The surface that the binder covers on this target, an HD/PDEase domain-containing protein from Bacillota, is built from several helices and the loops around them. It is rich in charge, with arginines and lysines lying beside glutamates, a few aromatic rings and stretches of exposed backbone. The binder is a 94-residue minibinder. All structures and binding effects described here are computed, and however plausible they seem, none has been measured.

The target sequence, which may be one domain of the protein, is: MERINKILNNSKYKDYLNRNSFCEKDRVFCKHNLEHFLDVSRIAYIMVLEENMNVPKEIIYAIGLLHDIGRWVEYEGGEKHNKASYKMSLDILKECDFNKEEIEIILSGILNHRNSEAEGLDKIIYLADKKSRSCFLCNAEKLCKWSKEKKNLDIII

The starting binder is: MYRKTKKSKSGIIYTLEYDPETEILKVEIDLKTPKYDFSDTFELPQSQLKLFLINYDFDKIEDIDYDAAYEIKKSIYKILKGEPSWKEEFEEIN

Predicted starting complex, target first:
């Protein structure tokens, strides 16, 4: 997990986390913060293990940590958050000793993390992002427009 | 009063109606297909637009049509900030 700790200690990564937090200080529902990113990482890795996929842990955690790091750009009227996250992640991953093939895998997961038609690892990331909401005991659960089937009202992973 | 109605490639229909004199934005977002059936309607004072942008479940829209979700957010953001281009693709009505 050495390279994951390089991401967490990267000054750009810390700045982007803070920008997300500032834009979302009045958000009532699921915030796009480090806790969310780590939940996505852990859930995605559990799913990879349960599916007997051979994907390294550092690849999964890199995707989870970076997939929504660009949300603040969109909140500020900029480009789509998946594209912003893509560009920011390319920069950070080069600084954290990820090779070209690893970067391509990670960036695909980031770009497709909202794509319900994704396949393979990208589908795992999409599903993990959905499963990371803690809808049980959520103070805003009744205001949430998600269907019952999408809401995580029980712990299953 | 200004109105913008658009239909996305996925069949999402949204209407934004903004009155600069009252500073109230009406938002309607509709989709009716065999798989999806929702109709969301809001009447938002300008003071509530930022809270709407950060709290409305745009993830629901993004999962169906990412570009449509982005367009709605961008249009509301321009109204929120008073950007001169906020009227882009709006029609002035009575």
């Amino acid at each position: 997990m050495e390279r994951i700790n390089k991401i967490l200690n990267n000054s750009k990564y810390k700045d982007y986390l803070n920008r997300n937090s500032f834009c979302e200080k009045d958000r009532v529902f699921c915030k796009h913060n480090l806790e969310h990113f780590l939940d996505v990482s852990r859930i995605a890795y559990i799913m990879v293990l349960e599916e007997n996929m051979n994907v390294p842990k550092e690849i999964i955690y890199a995707i989870g940590l970076l997939h929504d790091i660009g949300r603040w750009v969109e909140y500020e009227g900029g480009e789509k958050h998946n594209k912003a996250s893509y560009k920011m992640s390319l920069d950070i991953l080069k600084e954290c000793d990820f090779n070209k093939e690893e970067i391509e895998i990670i960036l695909s997961g980031i770009l497709n993390h909202r794509n319900s038609e994704a396949e393979g690892l990208d589908k795992i990331i999409y599903l993990a992002d959905k499963k990371s909401r803690s809808c049980f005991l959520c103070n805003a659960e009744k205001l949430c427009k998600w269907s019952k089937e999408k809401k995580n009202l029980d712990i299953i992973i | 009063m200004y109105r913008k109605t658009k239909k996305s490639k996925s069949g999402i229909i949204y209407t934004l109606e903004y009155d600069p004199e009252t500073e109230i934005l009406k938002v309607e977002i509709d989709l009716k297909t065999p798989k999806y059936d929702f109709s969301d309607t809001f009447e938002l004072p300008q003071s509530q637009l930022k809270l709407f942008l950060i709290n409305y479940d745009f993830d629901k829209i993004e999962d169906i049509d990412y570009d449509a979700a982005y367009e709605i957010k961008k249009s509301i953001y321009k109204i929120l900030k008073g950007e001169p281009s906020w009227k882009e693709e709006f029609e002035e009505i009575n």

In the starting model, the binder's first helix meets the target loop around Arg27. The second presents acidic side chains to the target's Arg71, Arg114 and Lys130, and the third runs along target residues Glu74 to Asn82. A binder strand reaches the target's Lys145. Each candidate alters the best design so far and is compared with it.

The first candidate carries p.Asp57Glu, and predicted binding is essentially unchanged. In the binder loop between the first two helices, Asp57 hydrogen-bonds to the target's Trp146. The longer glutamate keeps that bond, rests against the target's Phe29 and Trp146, and forms a salt bridge with its Arg27. The added contacts bring no clear gain, and the aspartate stays.

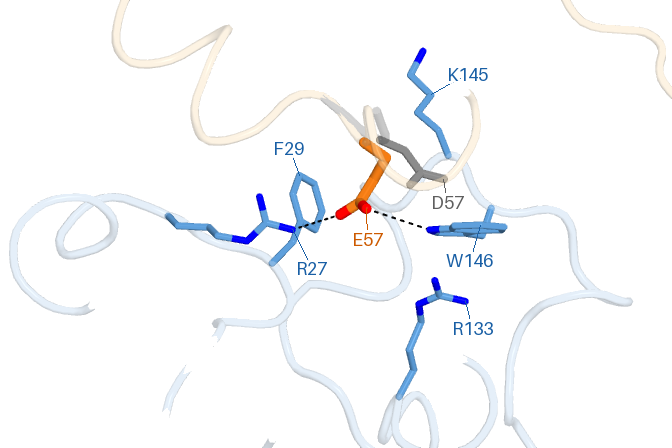
The p.Asp57Glu change, with the old side chain in gray, the new one in orange and target residues, including Arg27, Phe29 and Trp146, in blue. Only one of the repeated predictions is pictured each time, with dashes for its possible hydrogen bonds; the discussion ignores those that don't recur across predictions.

With p.Asp67Trp and p.Tyr70Lys together, computed binding goes down sharply. In the binder's third helix, Asp67 pairs with the target's Lys80, while Tyr70 lies against the target's Glu74, Glu79 and Lys80 and bonds to its Gly78 backbone. The altered binder cannot be placed reliably, so its new contacts are unknown. Losing either the charge or the ring could be responsible, and both changes are dropped.

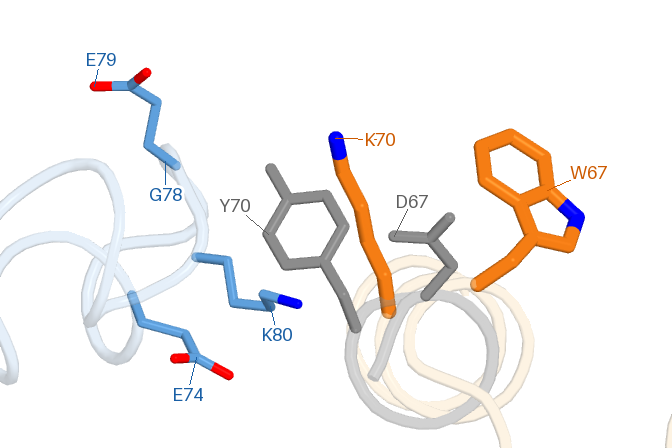
The p.Asp67Trp and p.Tyr70Lys changes beside target residues Glu74, Gly78, Glu79 and Lys80.

A candidate combining p.Asp40Phe and p.Asp67Ser comes out behind in the prediction. Each change removes a salt bridge, from Asp40 in the binder's strand to the target's Lys145 and from Asp67 to the target's Lys80. Uncharged replacements cannot restore that attraction, which may explain the result, but the modelled placement is again uncertain and the two effects cannot be separated. Neither change is kept.

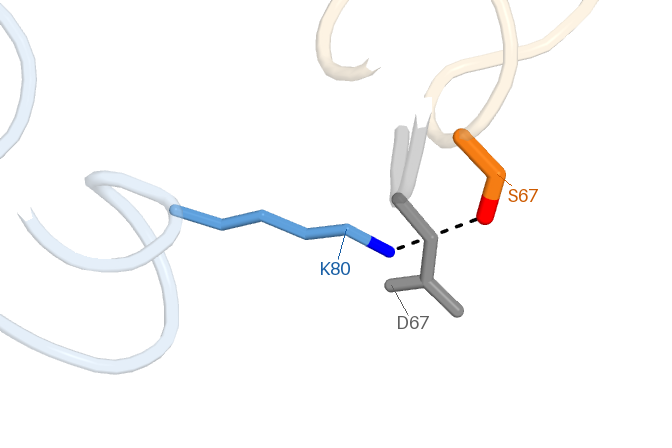
The p.Asp67Ser change near the target's Lys80.

The change p.Tyr77His is predicted to be helpful. Tyr77, in the binder's third helix, touches the target's Glu76 and Gly77 and hydrogen-bonds to the Glu76 backbone. Histidine keeps the close contacts, adds one with the target's Tyr75, and bonds instead to the backbone of target residues Glu74 and Tyr75. Its compact polar ring seems better matched to the backbone exposed at the end of this target helix. This becomes the best design so far.

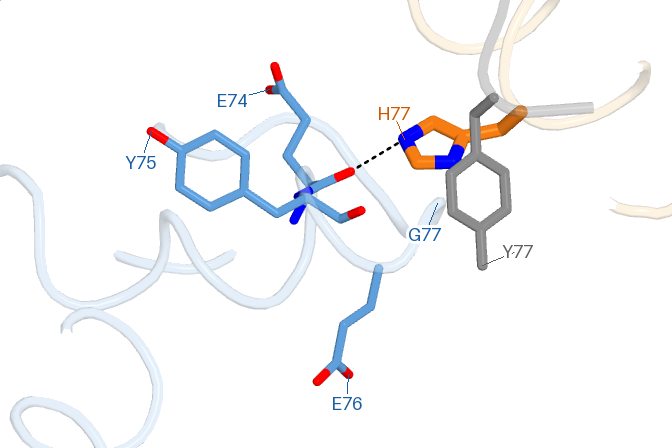
The p.Tyr77His change against target residues Glu74, Tyr75, Glu76 and Gly77.

Next, p.Ser10Glu leaves predicted binding about where it was. Neither serine nor glutamate makes lasting contact with the target from this binder loop, so the added charge probably just faces solvent. Ser10 is retained.

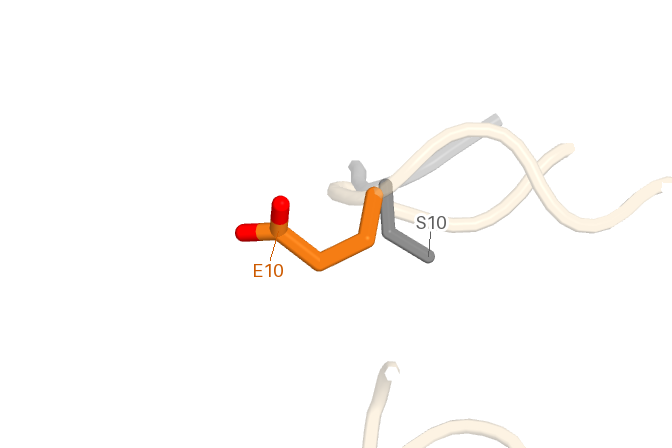
The p.Ser10Glu change, with no target residue near enough to be drawn.

For p.Lys60Leu, computed binding goes up by a large margin. Lys60, in the binder's second helix, has no persistent partner, whereas leucine settles against the target's Lys145 and Trp146. The binder's Tyr36 also gains contact with that tryptophan and its Lys35 with the target's Ser147, although binder Asp59 loses its salt bridge to target Arg114. A likely explanation is that leucine covers the indole ring and the hydrocarbon part of the target lysine, while removing a positive charge from an already basic neighborhood. The change is carried forward alongside His77.

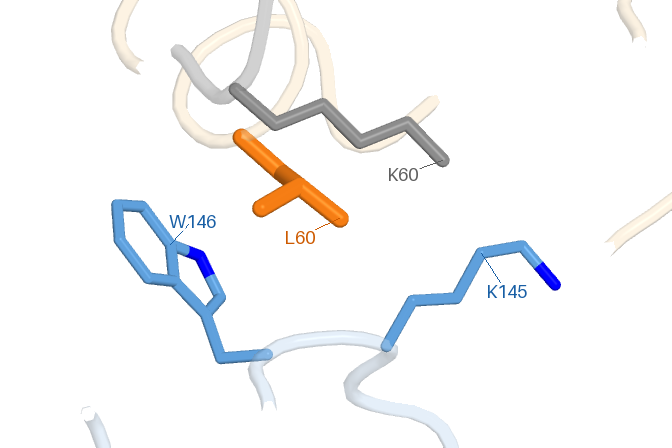
The p.Lys60Leu change next to the target's Lys145 and Trp146.

The change p.His77Val is computed to be unfavorable. Valine touches only the target's Gly77, and its side chain cannot make the hydrogen bonds that histidine offers to the backbone of target residues Glu74 and Tyr75. A new contact from binder Lys81 to target Glu76 does not make up the difference. Histidine's advantage over tyrosine therefore appears to involve polar fit as well as size, and His77 stays.

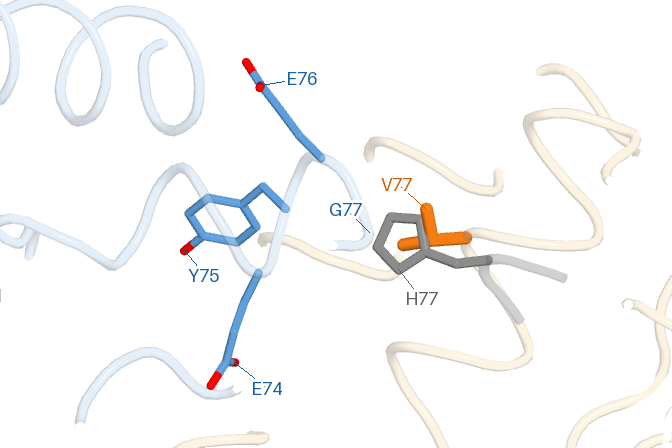
The p.His77Val change beside target residues Glu74 to Gly77.

Predicted binding is reduced by p.Glu62Gln. From the binder's second helix, Glu62 forms salt bridges with the target's Arg71 and Arg114, despite lying near the target's similarly charged Glu74. Glutamine has almost the same shape but no charge, and merely leans against Arg114. Attraction to the arginines appears to outweigh any repulsion from the nearby acid, so the glutamate is kept.

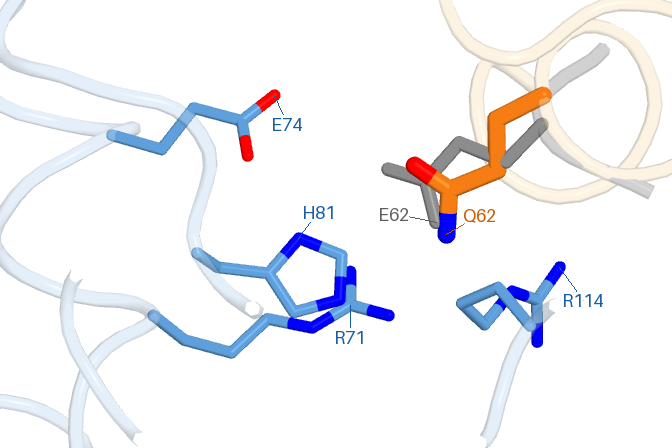
The p.Glu62Gln change among the target's Arg71, Glu74, His81 and Arg114.

Pairing p.Tyr36His with p.Tyr70Trp is predicted to be very harmful. In the binder's strand, Tyr36 rests against the target's Trp146 and Ser147, but histidine holds on to neither, and nearby binder Phe38 loses contact with target Lys145. Tryptophan at binder position 70 preserves most of the tyrosine's interactions, giving up only the target's Glu79. The contacts point more toward the strand, though neither change is tested alone. Both are discarded.

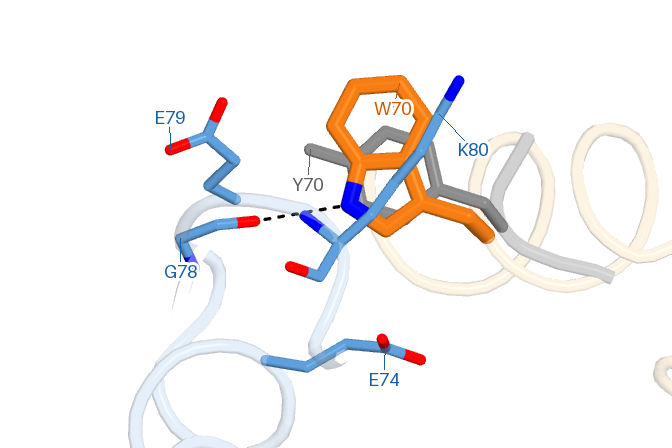
The p.Tyr70Trp change with target residues Glu74, Gly78, Glu79 and Lys80.

The candidate with p.Ile54Val and p.Tyr66Phe comes out ahead in the prediction. By this stage Ile54, in the binder's first helix, makes only a backbone hydrogen bond to the target's Arg27. Valine keeps it and also nestles against the target's Arg27 and Tyr75. In the third helix, Phe66 occupies the tyrosine's place among target residues Lys80, His81, Asn82 and Arg114, without the hydrogen bonds to His81 and Asn82. The hydroxyl thus seems dispensable in this combination, but the gain cannot be assigned to either change. Both enter the best design so far.

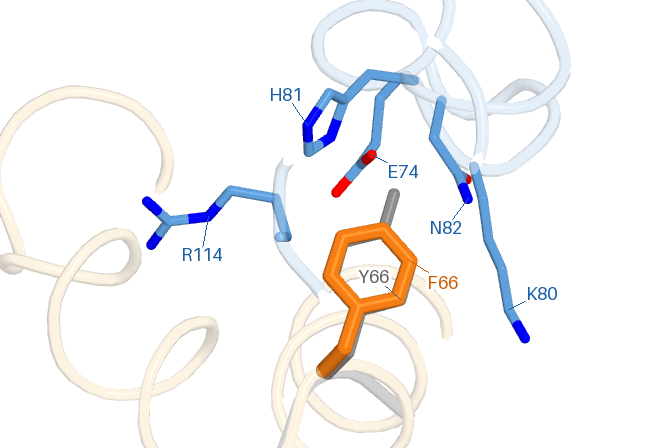
The p.Tyr66Phe change surrounded by the target's Lys80, His81, Asn82 and Arg114.

When p.Glu62Arg is combined with p.Lys74Arg, predicted binding is greatly reduced. Arginine at binder position 62 pairs with the target's Glu74 and touches its His81, but it forfeits the salt bridges to target Arg71 and Arg114 and brings a positive charge close to Arg71. In the binder's third helix, Arg74 loses the hydrogen bond that lysine makes to the target's Gly77 backbone. The charge reversal is the likelier cause, given the earlier glutamine result, but this candidate alone cannot establish that. Neither change is adopted.

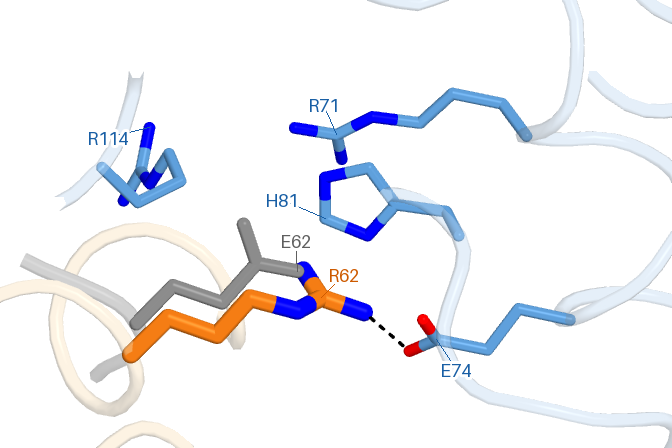
The p.Glu62Arg change near target residues Arg71, Glu74, His81 and Arg114.

With p.Asp63His, computed binding goes down. Asp63, in the binder's second helix, forms salt bridges with the target's Lys130 and Lys150 and a hydrogen bond with its Tyr126. Histidine still touches the target's Lys130 and Trp146 but makes none of these polar interactions, and binder Tyr36 loses its hold on target Trp146 and Ser147. A small carboxylate probably suits the space between the lysines better than a largely neutral ring. Asp63 remains.

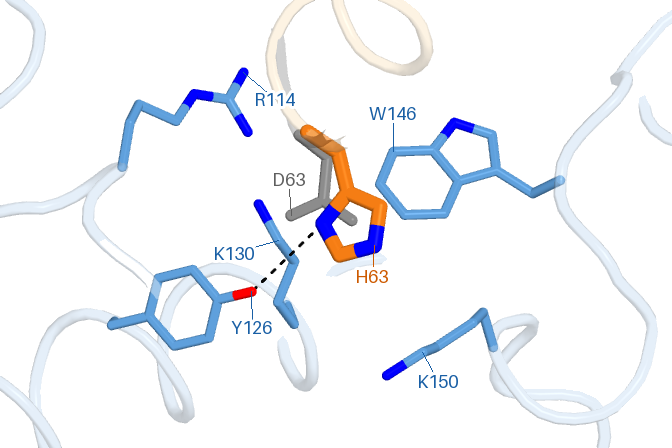
The p.Asp63His change with the target's Tyr126, Lys130, Trp146 and Lys150.

Tried again, now alongside Val54 and Phe66, p.Glu62Gln comes out behind in the prediction. As before, the binder's salt bridges to the target's Arg71 and Arg114 give way to simple contact with Arg114. Agreement across two backgrounds strengthens the inference that the negative charge matters, and Glu62 is kept.

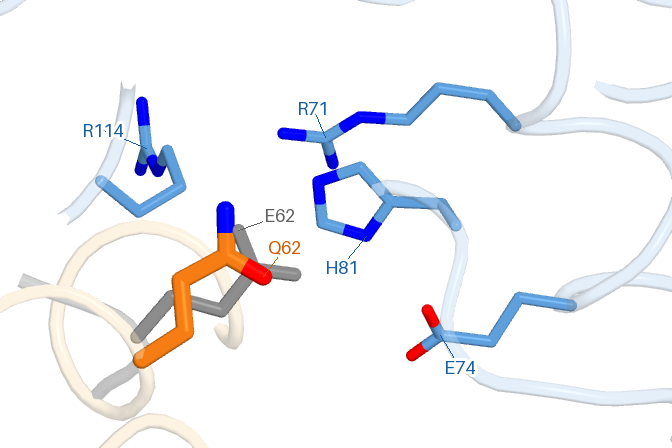
The p.Glu62Gln change in this later background, beside the target's Arg71, Glu74 and Arg114.

The change p.Phe38Tyr is predicted to be harmless, though it offers no advantage. Either ring lies against the target's Lys145 from the binder's strand, and the added hydroxyl finds no partner on the target. Phenylalanine is retained.

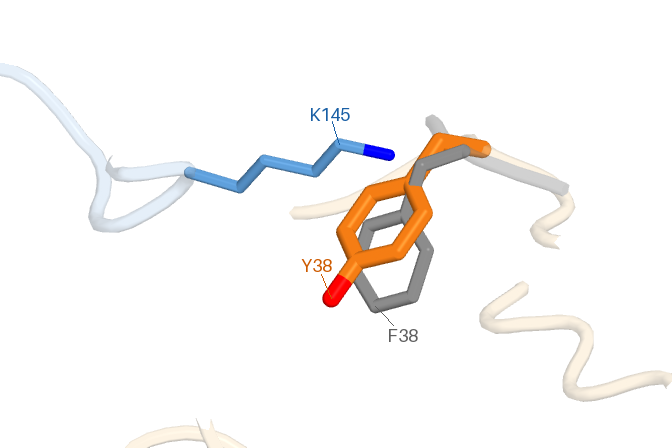
The p.Phe38Tyr change beside the target's Lys145.

On its own, p.Lys74Arg leaves predicted binding much the same. The binder's hydrogen bond to the target's Gly77 backbone disappears and arginine finds no lasting replacement, so that bond seems to contribute little. This also points to p.Glu62Arg as the main source of the large loss when the two were combined. Lys74 stays.

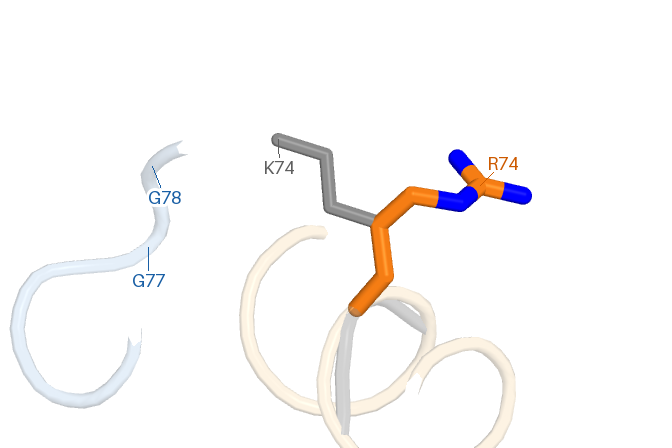
The p.Lys74Arg change near the target's Gly77 and Gly78.

Together, p.Tyr36Trp and p.Asp59Gln are computed to be strongly unfavorable. Binder Tyr36 lies against the target's Trp146 and Ser147 and hydrogen-bonds to the serine, whereas tryptophan only grazes the target's Lys150. In the binder's second helix, Asp59 now forms salt bridges with the target's Arg27 and Arg71 and a hydrogen bond with its His32. Glutamine loses these, managing a hydrogen bond to Arg27 and contact with target Arg133 while keeping the backbone bond to target Arg114. Poor fit of the larger ring and loss of charge are both plausible causes, and neither change is kept.

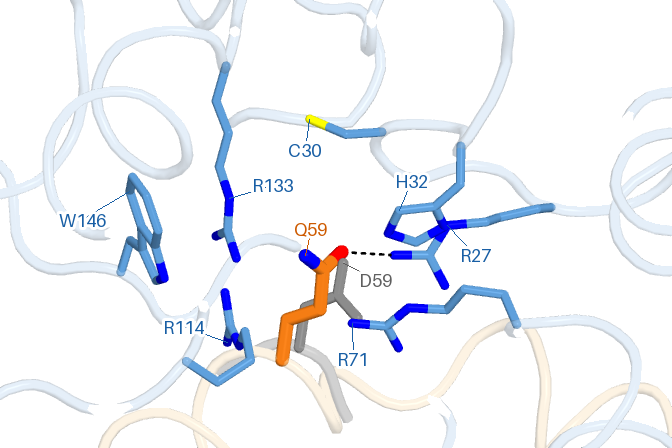
The p.Asp59Gln change among target residues Arg27, His32, Arg71, Arg114 and Arg133.

The best design overall carries p.Ile54Val, p.Lys60Leu, p.Tyr66Phe and p.Tyr77His. Its predicted binding is greatly improved over the start, and its interface is modelled with confidence.

Its sequence is: MYRKTKKSKSGIIYTLEYDPETEILKVEIDLKTPKYDFSDTFELPQSQLKLFLVNYDFDLIEDIDFDAAYEIKKSIHKILKGEPSWKEEFEEIN

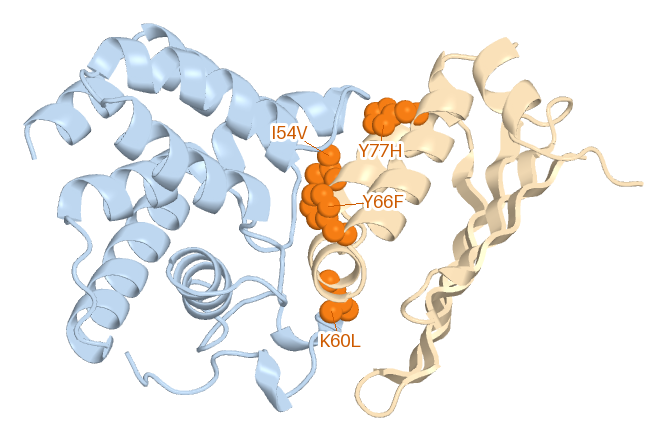
The whole final complex, with the target in pale blue, the binder in pale orange and the side chains that differ from the start as orange spheres.

For this target, the predictions favor an acidic second helix with a hydrophobic side chain set among the charges. Binder position 62 is best served by glutamate facing the target's Arg71 and Arg114, position 63 by aspartate between its Lys130 and Lys150, and position 60 by leucine against its Lys145 and Trp146. At binder position 77, they favor histidine, a compact ring that can hydrogen-bond to the target backbone at Glu74 and Tyr75.

The evidence elsewhere is less direct, because it comes from paired changes. It favors the binder's Val54 together with Phe66, and supports keeping Tyr36 and Tyr70 against the target surface and Asp40, Asp59 and Asp67 opposite its basic residues. Binder positions 10, 38, 57 and 74 tolerate the substitutions tried, with no predicted gain. The changes to avoid, on these predictions, are those that neutralize or reverse the charges facing the target's arginines and lysines, restore lysine at position 60, or replace His77 with a small nonpolar side chain.